The target is a nucleotidyltransferase family protein from a Lentisphaerota bacterium.

Target sequence: MKDKQQILSLFESNGGLLRRLGVMRIGLFGSVARGDATRDSDVDVLVEFTRAGHTFDNFNRLCDFLEANIGMNYDLITPQSLKPRVRQKVANEVQYAAFAG

Starting minibinder sequence: SIDLRKLSFLYDRTDEVYEKHKDPDLDEILDSLEHAIRAKISGNEKRYDHFLKFLKNEVESIKDDYSDNDEIQEILSLLETIVDVVIKDQ

This is the structural model for those sequences.
């Protein structure tokens, strides 16, 4: 699944589960968000966990969710894993799912 | 493989320190290492990459919390060094 709106709708439809996994915000960036993804592109997913929810178990279960619903061609990325210049570039590009209420 | 040898060594050393201190952060690190090792053995390179990056971030996020505990500080420094080498080899 490489369609931006389908993936954002998937996140929005699963807001309860994602909140139970400690997800504060989740969004798309990179080629899928820009609309220039190819068949070989990975889906770049940016996730922000709450402080209490940023655990290995929640991260691993989020990986399970992504694999089950969008397949193996994804990258799950946290802001902490990005260098500051890259983090700022991603922040300007990211499109977040609207499931907070 | 060489990566599995390095990660198994880290697991054993971290477990030795954990058994002395029973520290929850070390318990989380052992969990991350175990899953990374299992992912590598099973050929799940995507999960392996994700778990290594999670482990790296976990070590970096807690390292300053243990400045007063030489043994935990030493294992966190070793983890940081070896995990960076393993990631670079990817």
């Amino acid at each position: 699944m490489k369609d931006k709106q389908q993936i954002l709708s998937l996140f929005e439809s699963n807001g309860g589960l994602l909140r139970r996994l400690g997800v504060m915000r989740i969004g798309l960036f990179g080629s899928v968000a820009r609309g220039d993804a190819t068949r070989d592109s990975d889906v770049d997913v940016l996730v922000e966990f709450t402080r209490a929810g940023h655990t290995f178990d929640n991260f691993n279960r989020l990986c399970d969710f992504l694999e089950a619903n969008i397949g193996m061609n994804y990258d799950l990325i946290t802001p902490q894993s990005l260098k500051p210049r890259v983090r700022q570039k991603v922040a300007n590009e990211v499109q977040y799912a609207a499931f907070a209420g | 493989s060489i990566d599995l040898r390095k990660l198994s060594f880290l697991y054993d050393r971290t477990d030795e320190v954990y058994e002395k201190h029973k520290d929850p952060d070390l318990d989380e690190i052992l969990d991350s290492l175990e899953h990374a090792i299992r992912a590598k053995i099973s050929g799940n390179e995507k999960r392996y990459d994700h778990f290594l990056k999670f482990l790296k971030n976990e070590v970096e996020s807690i390292k300053d919390d243990y400045s007063d505990n030489d043994e935990i500080q030493e294992i966190l420094s070793l983890l940081e060094t070896i995990v960076d080498v393993v990631i670079k080899d990817q």

All structures and outcomes described here are computed predictions, not measurements.

## Mutant 1: Asp31→Phe

Binder Asp31, in helix 2, lies near a like charge, the target's Asp57. With Phe in its place, the design is far less likely to bind, by the model, and has no reliable docking position. The bulky ring may cost more than removing the repulsion gains. The starting design remains the incumbent, the best design so far.

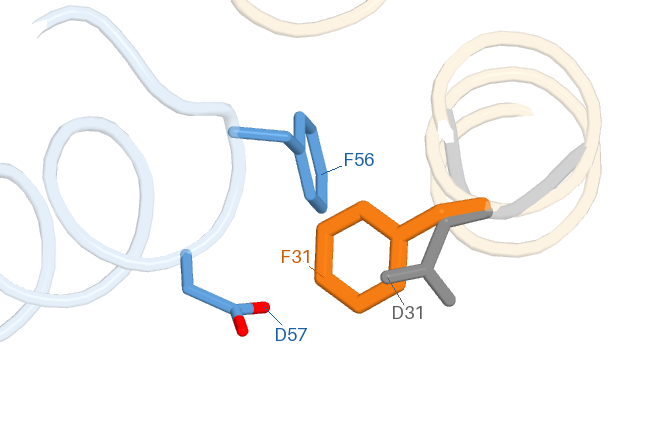
Asp31→Phe overlaid on the earlier pose, with the old side chain gray, the new one orange, and target Phe56 and Asp57 blue. These views use one predicted model apiece and draw its polar contacts as dashes; only those that persist from model to model count as bonds in the text.

## Mutant 2: Arg47→Met

In helix 3, binder Arg47 forms salt bridges with target Asp64 and Glu67, hydrogen-bonds to Asn60 and rests against Cys63. The Met mutant is far inferior by the score and is dropped. The model cannot place it with confidence, probably because Met is long but lacks the charge and hydrogen-bond donors that suit this acidic patch.

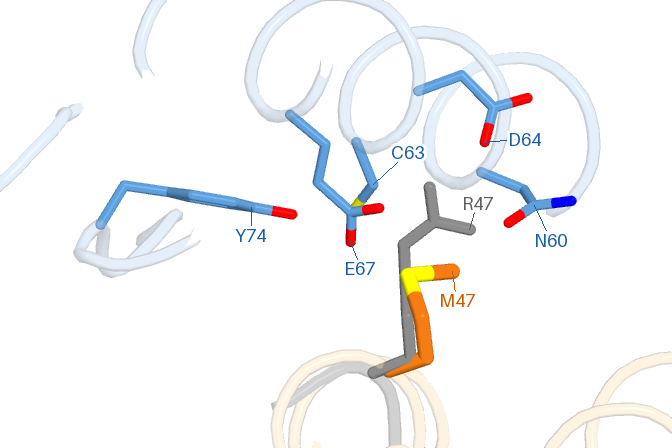
Arg47→Met overlaid on the earlier pose, with target Asn60, Cys63, Asp64 and Glu67.

## Mutant 3: Glu58→Lys

This substitution reverses the charge of a helix 3 residue that makes no lasting contact with the target. The mutant is superior by the score and becomes the incumbent. Lys58 finds no steady partner either. Elsewhere, binder His50 now touches target Cys63, and binder Asp49 nears the like-charged target Asp75, but these shifts do not clearly explain the gain.

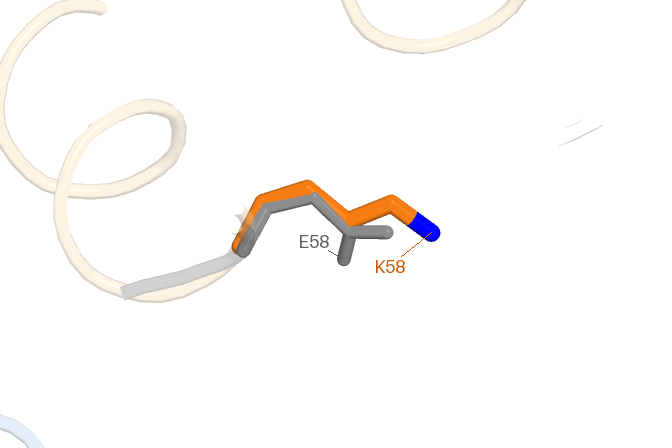
Glu58→Lys, with no target residue near enough to draw.

## Mutant 4: Ser32→Met

The binder's small, polar Ser32 sits in helix 2 against target Phe56. By the model, Met makes binding more likely, and it is carried forward. Met32 touches the same ring and plausibly covers it better with its longer, nonpolar side chain. Binder Phe54 also gains contact with target His54, while the two contacts gained with Lys58 disappear, as does a hydrogen bond from binder Asn57 to target Thr78.

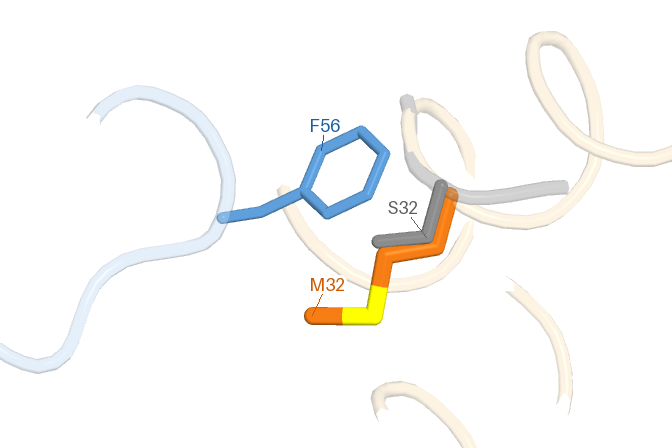
Ser32→Met beside target Phe56.

## Mutant 5: Phe54→Ile

From helix 3, binder Phe54 nestles among target His54, Thr55, Phe56 and Phe59. Ile leaves the design far inferior by the score, so Phe stays. No dependable complex emerges, suggesting that a shorter, branched side chain cannot fill the ring's space.

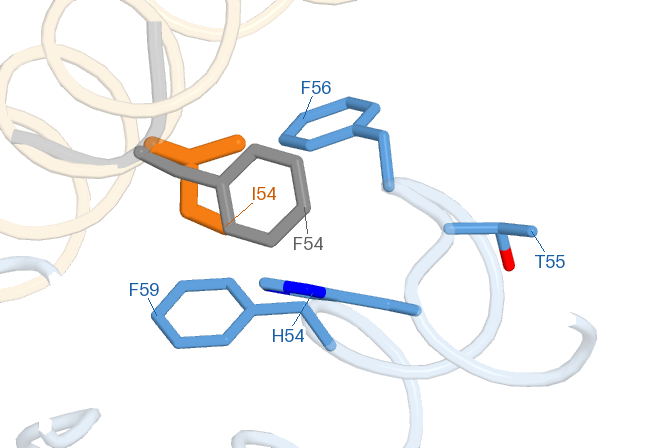
Phe54→Ile overlaid on the earlier pose, with target His54, Thr55, Phe56 and Phe59.

## Mutant 6: His50→Ser

Binder His50, in helix 3, touches target Phe59, Tyr74 and Leu76 and hydrogen-bonds to the Leu76 backbone. The model rates the Ser mutant less likely to bind, and the incumbent stands. Ser50 keeps only the Phe59 contact, apparently too short to reach the target's strand. Binder Lys46 also loses its hydrogen bond to the target's Tyr74 backbone.

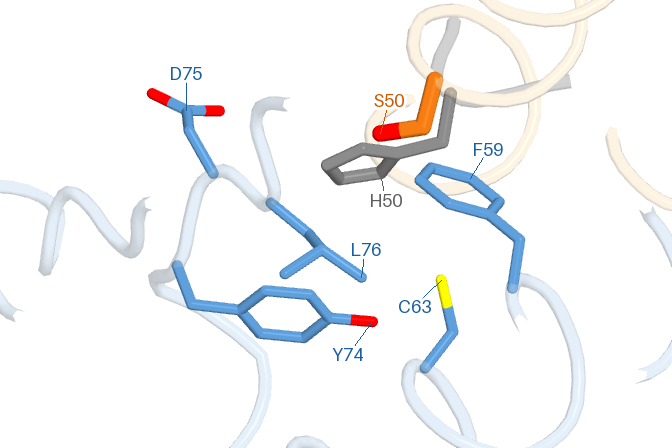
His50→Ser with target Phe59, Tyr74 and Leu76.

## Mutant 7: His35→Trp

His35, in the binder's helix 2, leans on target Phe56. By the score, the Trp mutant is far inferior and is set aside. Its placement on the target is uncertain; perhaps the larger double ring does not fit beside Phe56.

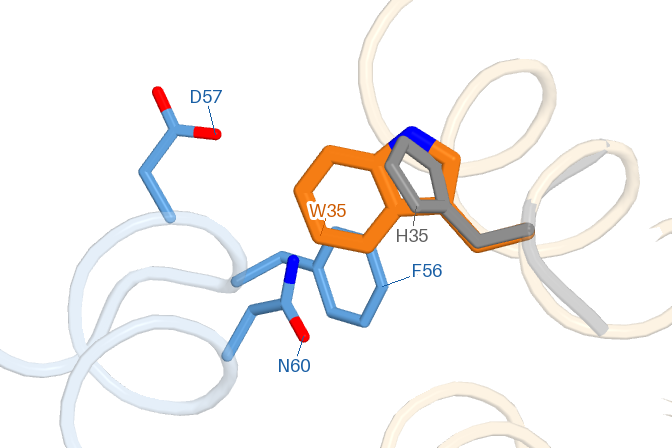
His35→Trp overlaid on the earlier pose, with target Phe56, Asp57 and Asn60.

## Mutant 8: Phe54→Leu

Leu now replaces the helix 3 ring that contacts target His54, Thr55, Phe56 and Phe59. Binding becomes far less likely, by the model, and Phe is retained. As with Ile, no convincing arrangement is found, which suggests that hydrophobicity alone is not enough here.

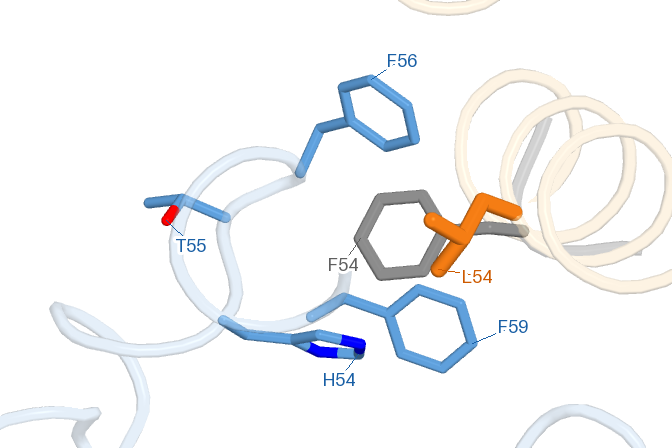
Phe54→Leu overlaid on the earlier pose, with target His54, Thr55, Phe56 and Phe59.

## Mutant 9: Asn57→Gly

This substitution removes a helix 3 side chain that lies against target Ser81. The mutant proves superior by the score and takes over as incumbent. Gly57 only grazes target His54, Gln80 and Ser81. However, binder His50 and Phe54 gain contacts with target Cys63 and Thr78, respectively, and binder Lys58 hydrogen-bonds to the target's His54 backbone, though binder Lys46 stops packing against target Tyr74. Gly usually destabilizes helices, but here it may allow a closer approach.

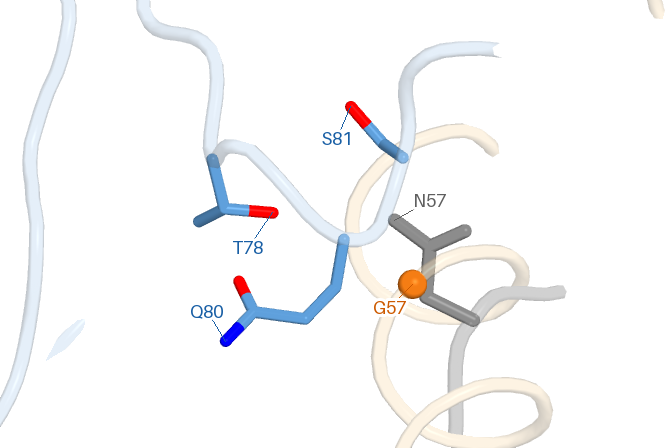
Asn57→Gly with target Thr78, Gln80 and Ser81.

## Mutant 10: Phe51→Ile

Binder Phe51, in helix 3, meets target Phe56 and Asn60. With Ile, the design is more likely to bind, by the model, and the substitution is kept. Ile51 touches only Phe56. Binder Lys46 regains its packing against target Tyr74, while the recent contacts with target Thr78 and the His54 backbone lapse. Binder Asp31 is also no longer close to target Asp57, so the smaller side chain may let the binder settle with less repulsion.

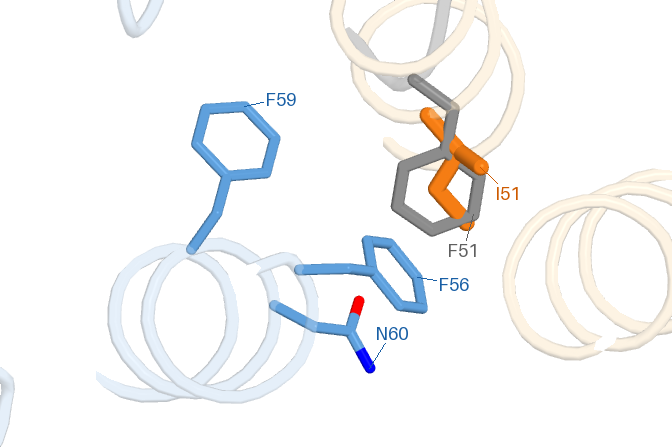
Phe51→Ile with target Phe56, Phe59 and Asn60.

## Mutant 11: Arg13→Lys

Arg13, in the binder's helix 1, has no consistent target contact. The Lys mutant is about level by the score and is not adopted. Lys13 likewise finds no partner, as might be expected of a conservative change outside the interface.

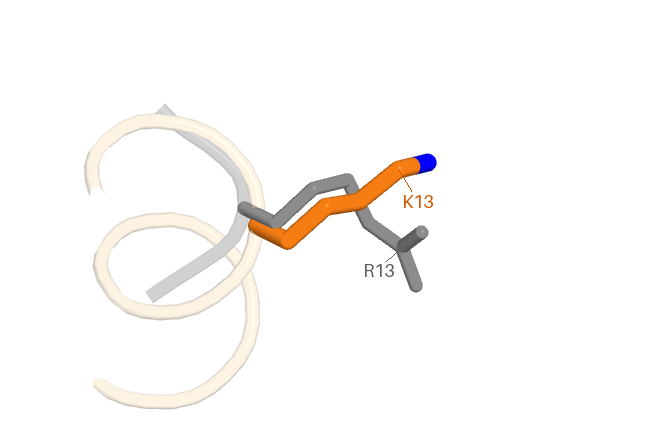
Arg13→Lys, with no target residue within drawing range.

## Mutant 12: Phe54→Leu

Leu is tried again, now alongside Gly57 and Ile51, in place of the helix 3 ring touching target His54, Thr55, Phe56 and Phe59. The result is far inferior by the score and is discarded. The binding mode is again unresolved, so the nearby substitutions do not seem to relax the need for Phe.

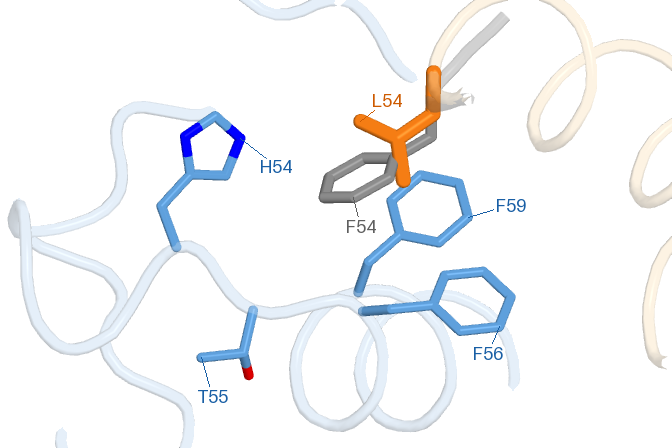
Phe54→Leu with target His54, Thr55, Phe56 and Phe59.

## Mutant 13: Asn69→Pro

Binder Asn69 lies in a loop without a steady target partner. By the model, the Pro mutant is about as likely to bind as the incumbent, which stays. Pro69 makes no lasting contact either, and any stiffening of the loop appears to matter little.

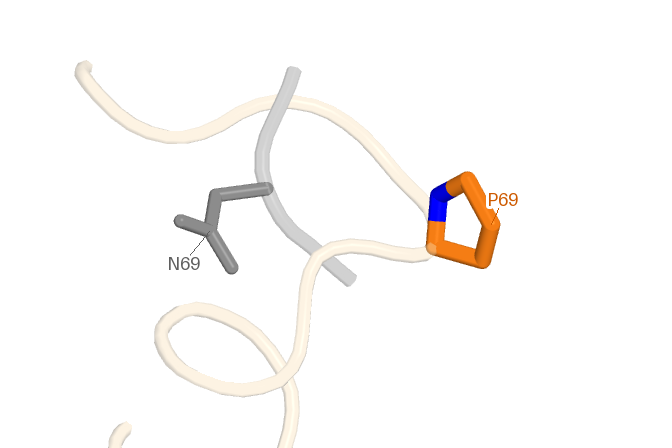
Asn69→Pro, with the old binder overlaid on the new pose and no target residue near enough to draw.

## Mutant 14: Glu28→Thr

In helix 2, binder Glu28 lies along target Phe56 and hydrogen-bonds to its backbone. Thr makes binding far less likely, by the model, and is rejected. Thr28 holds neither contact, probably for lack of reach, and binder Asp31 again approaches the like charge of target Asp57.

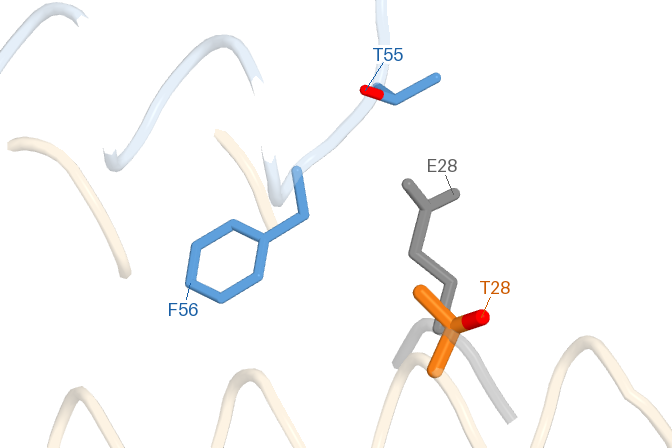
Glu28→Thr with target Thr55 and Phe56.

## Mutant 15: Met32→Arg

Binder Met32 rests on target Phe56 from helix 2. The Arg mutant comes out far inferior by the score, so Met remains. The model offers no trustworthy complex. Since both Ser and Met are accommodated, the charge or extra length of Arg is a plausible cause.

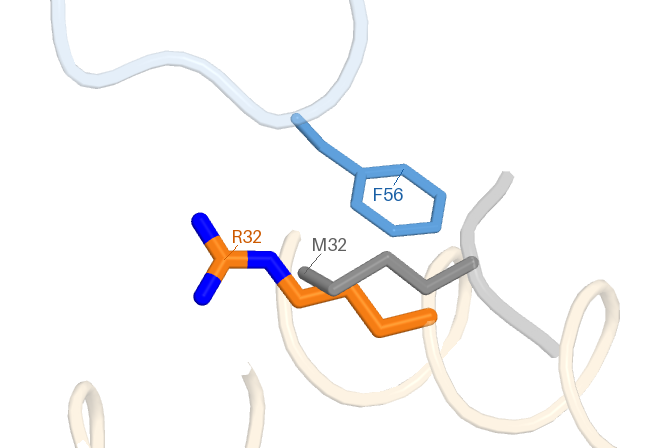
Met32→Arg beside target Phe56.

## Mutant 16: His50→Thr

In the incumbent's helix 3, His50 contacts target Phe59, Cys63, Tyr74 and Leu76 and hydrogen-bonds to the Leu76 backbone. The model finds the Thr mutant far less likely to bind, and His is kept. Like Ser, Thr touches only Phe59, suggesting that a short hydroxyl side chain cannot span the target's helix and strand.

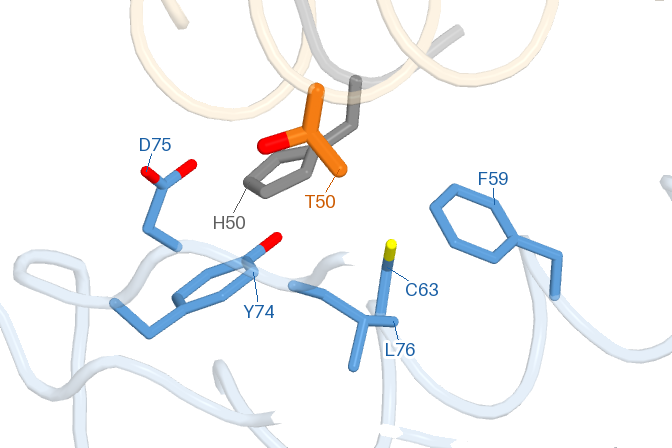
His50→Thr with target Phe59, Cys63, Tyr74 and Leu76.

## Mutant 17: Phe54→Pro

Pro replaces the binder's helix 3 ring among target His54, Thr55, Phe56 and Phe59. By the score, this mutant is far inferior, and the incumbent holds. It cannot be docked reliably, probably because the ring is lost once more, and Pro may also distort the helix.

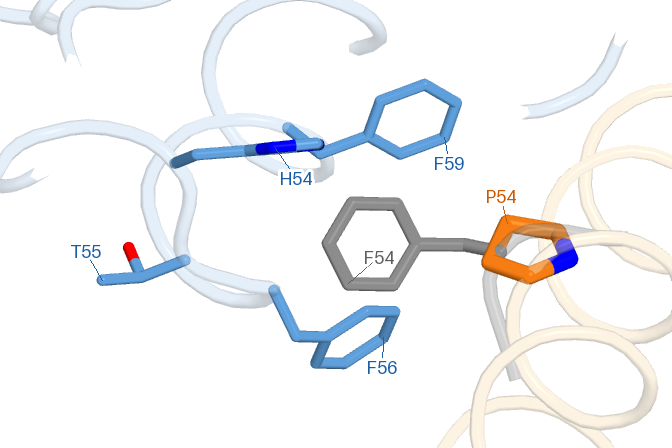
Phe54→Pro with target His54, Thr55, Phe56 and Phe59.

## Mutant 18: Asn44→Phe

From a binder loop, Asn44 hydrogen-bonds to target Glu67. The Phe mutant is inferior by the score and is not kept. Phe44 has no stable contact, and its side chain's inability to donate that bond likely contributes. Binder Phe54 gains contact with target Thr78, while binder Lys46 loses its packing against target Tyr74.

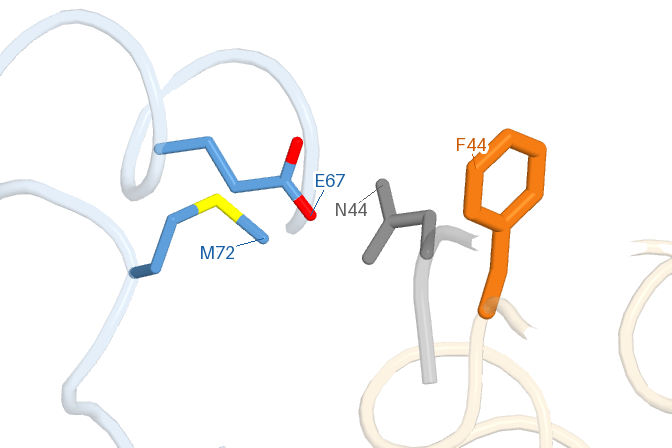
Asn44→Phe with target Glu67 and Met72.

## The resulting design

The best design is mutant 10, which carries Ser32→Met, Phe51→Ile, Asn57→Gly and Glu58→Lys. It is far superior to the start by the score, and its interface is predicted with confidence.

Final sequence: SIDLRKLSFLYDRTDEVYEKHKDPDLDEILDMLEHAIRAKISGNEKRYDHILKFLKGKVESIKDDYSDNDEIQEILSLLETIVDVVIKDQ

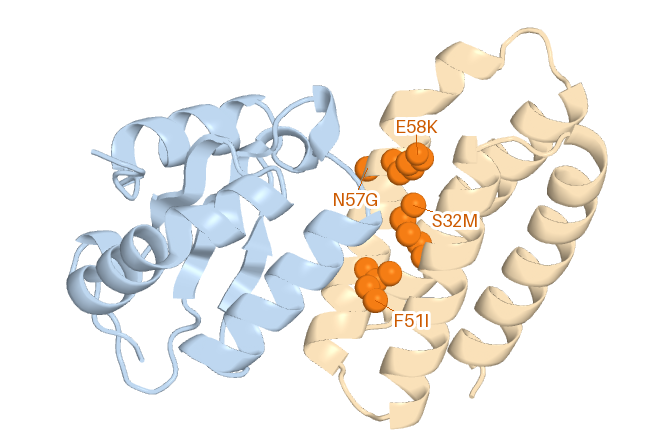
The whole final complex, with the target pale blue, the binder pale orange and side chains that differ from the start as orange spheres.

## What this target wants

The predictions favor a binder that surrounds target Phe56, here with Glu28, Asp31, Met32, His35, Ile51 and Phe54. On the binder, they prefer the aromatic Phe at 54, medium-sized nonpolar side chains at 32 and 51, and a residue at 28 long enough to hydrogen-bond to the target's backbone.

Beside this cluster, they favor polar side chains with reach. Binder His50 spans target Phe59 and the Leu76 backbone, binder Arg47 pairs with target Asp64 and Glu67, and binder Asn44 adds a hydrogen bond to that same Glu67. Binder Lys46 pairs with target Asp42 and Asp75, though no mutant tests it. Gly57 and Lys58 are also preferred in the binder, perhaps indirectly, since neither holds a steady contact in the final complex.

The predictions disfavor replacing binder Phe54 with aliphatic residues, shortening Glu28 or His50, making Arg47 or Asn44 nonpolar, and placing Phe at 31, Arg at 32 or Trp at 35.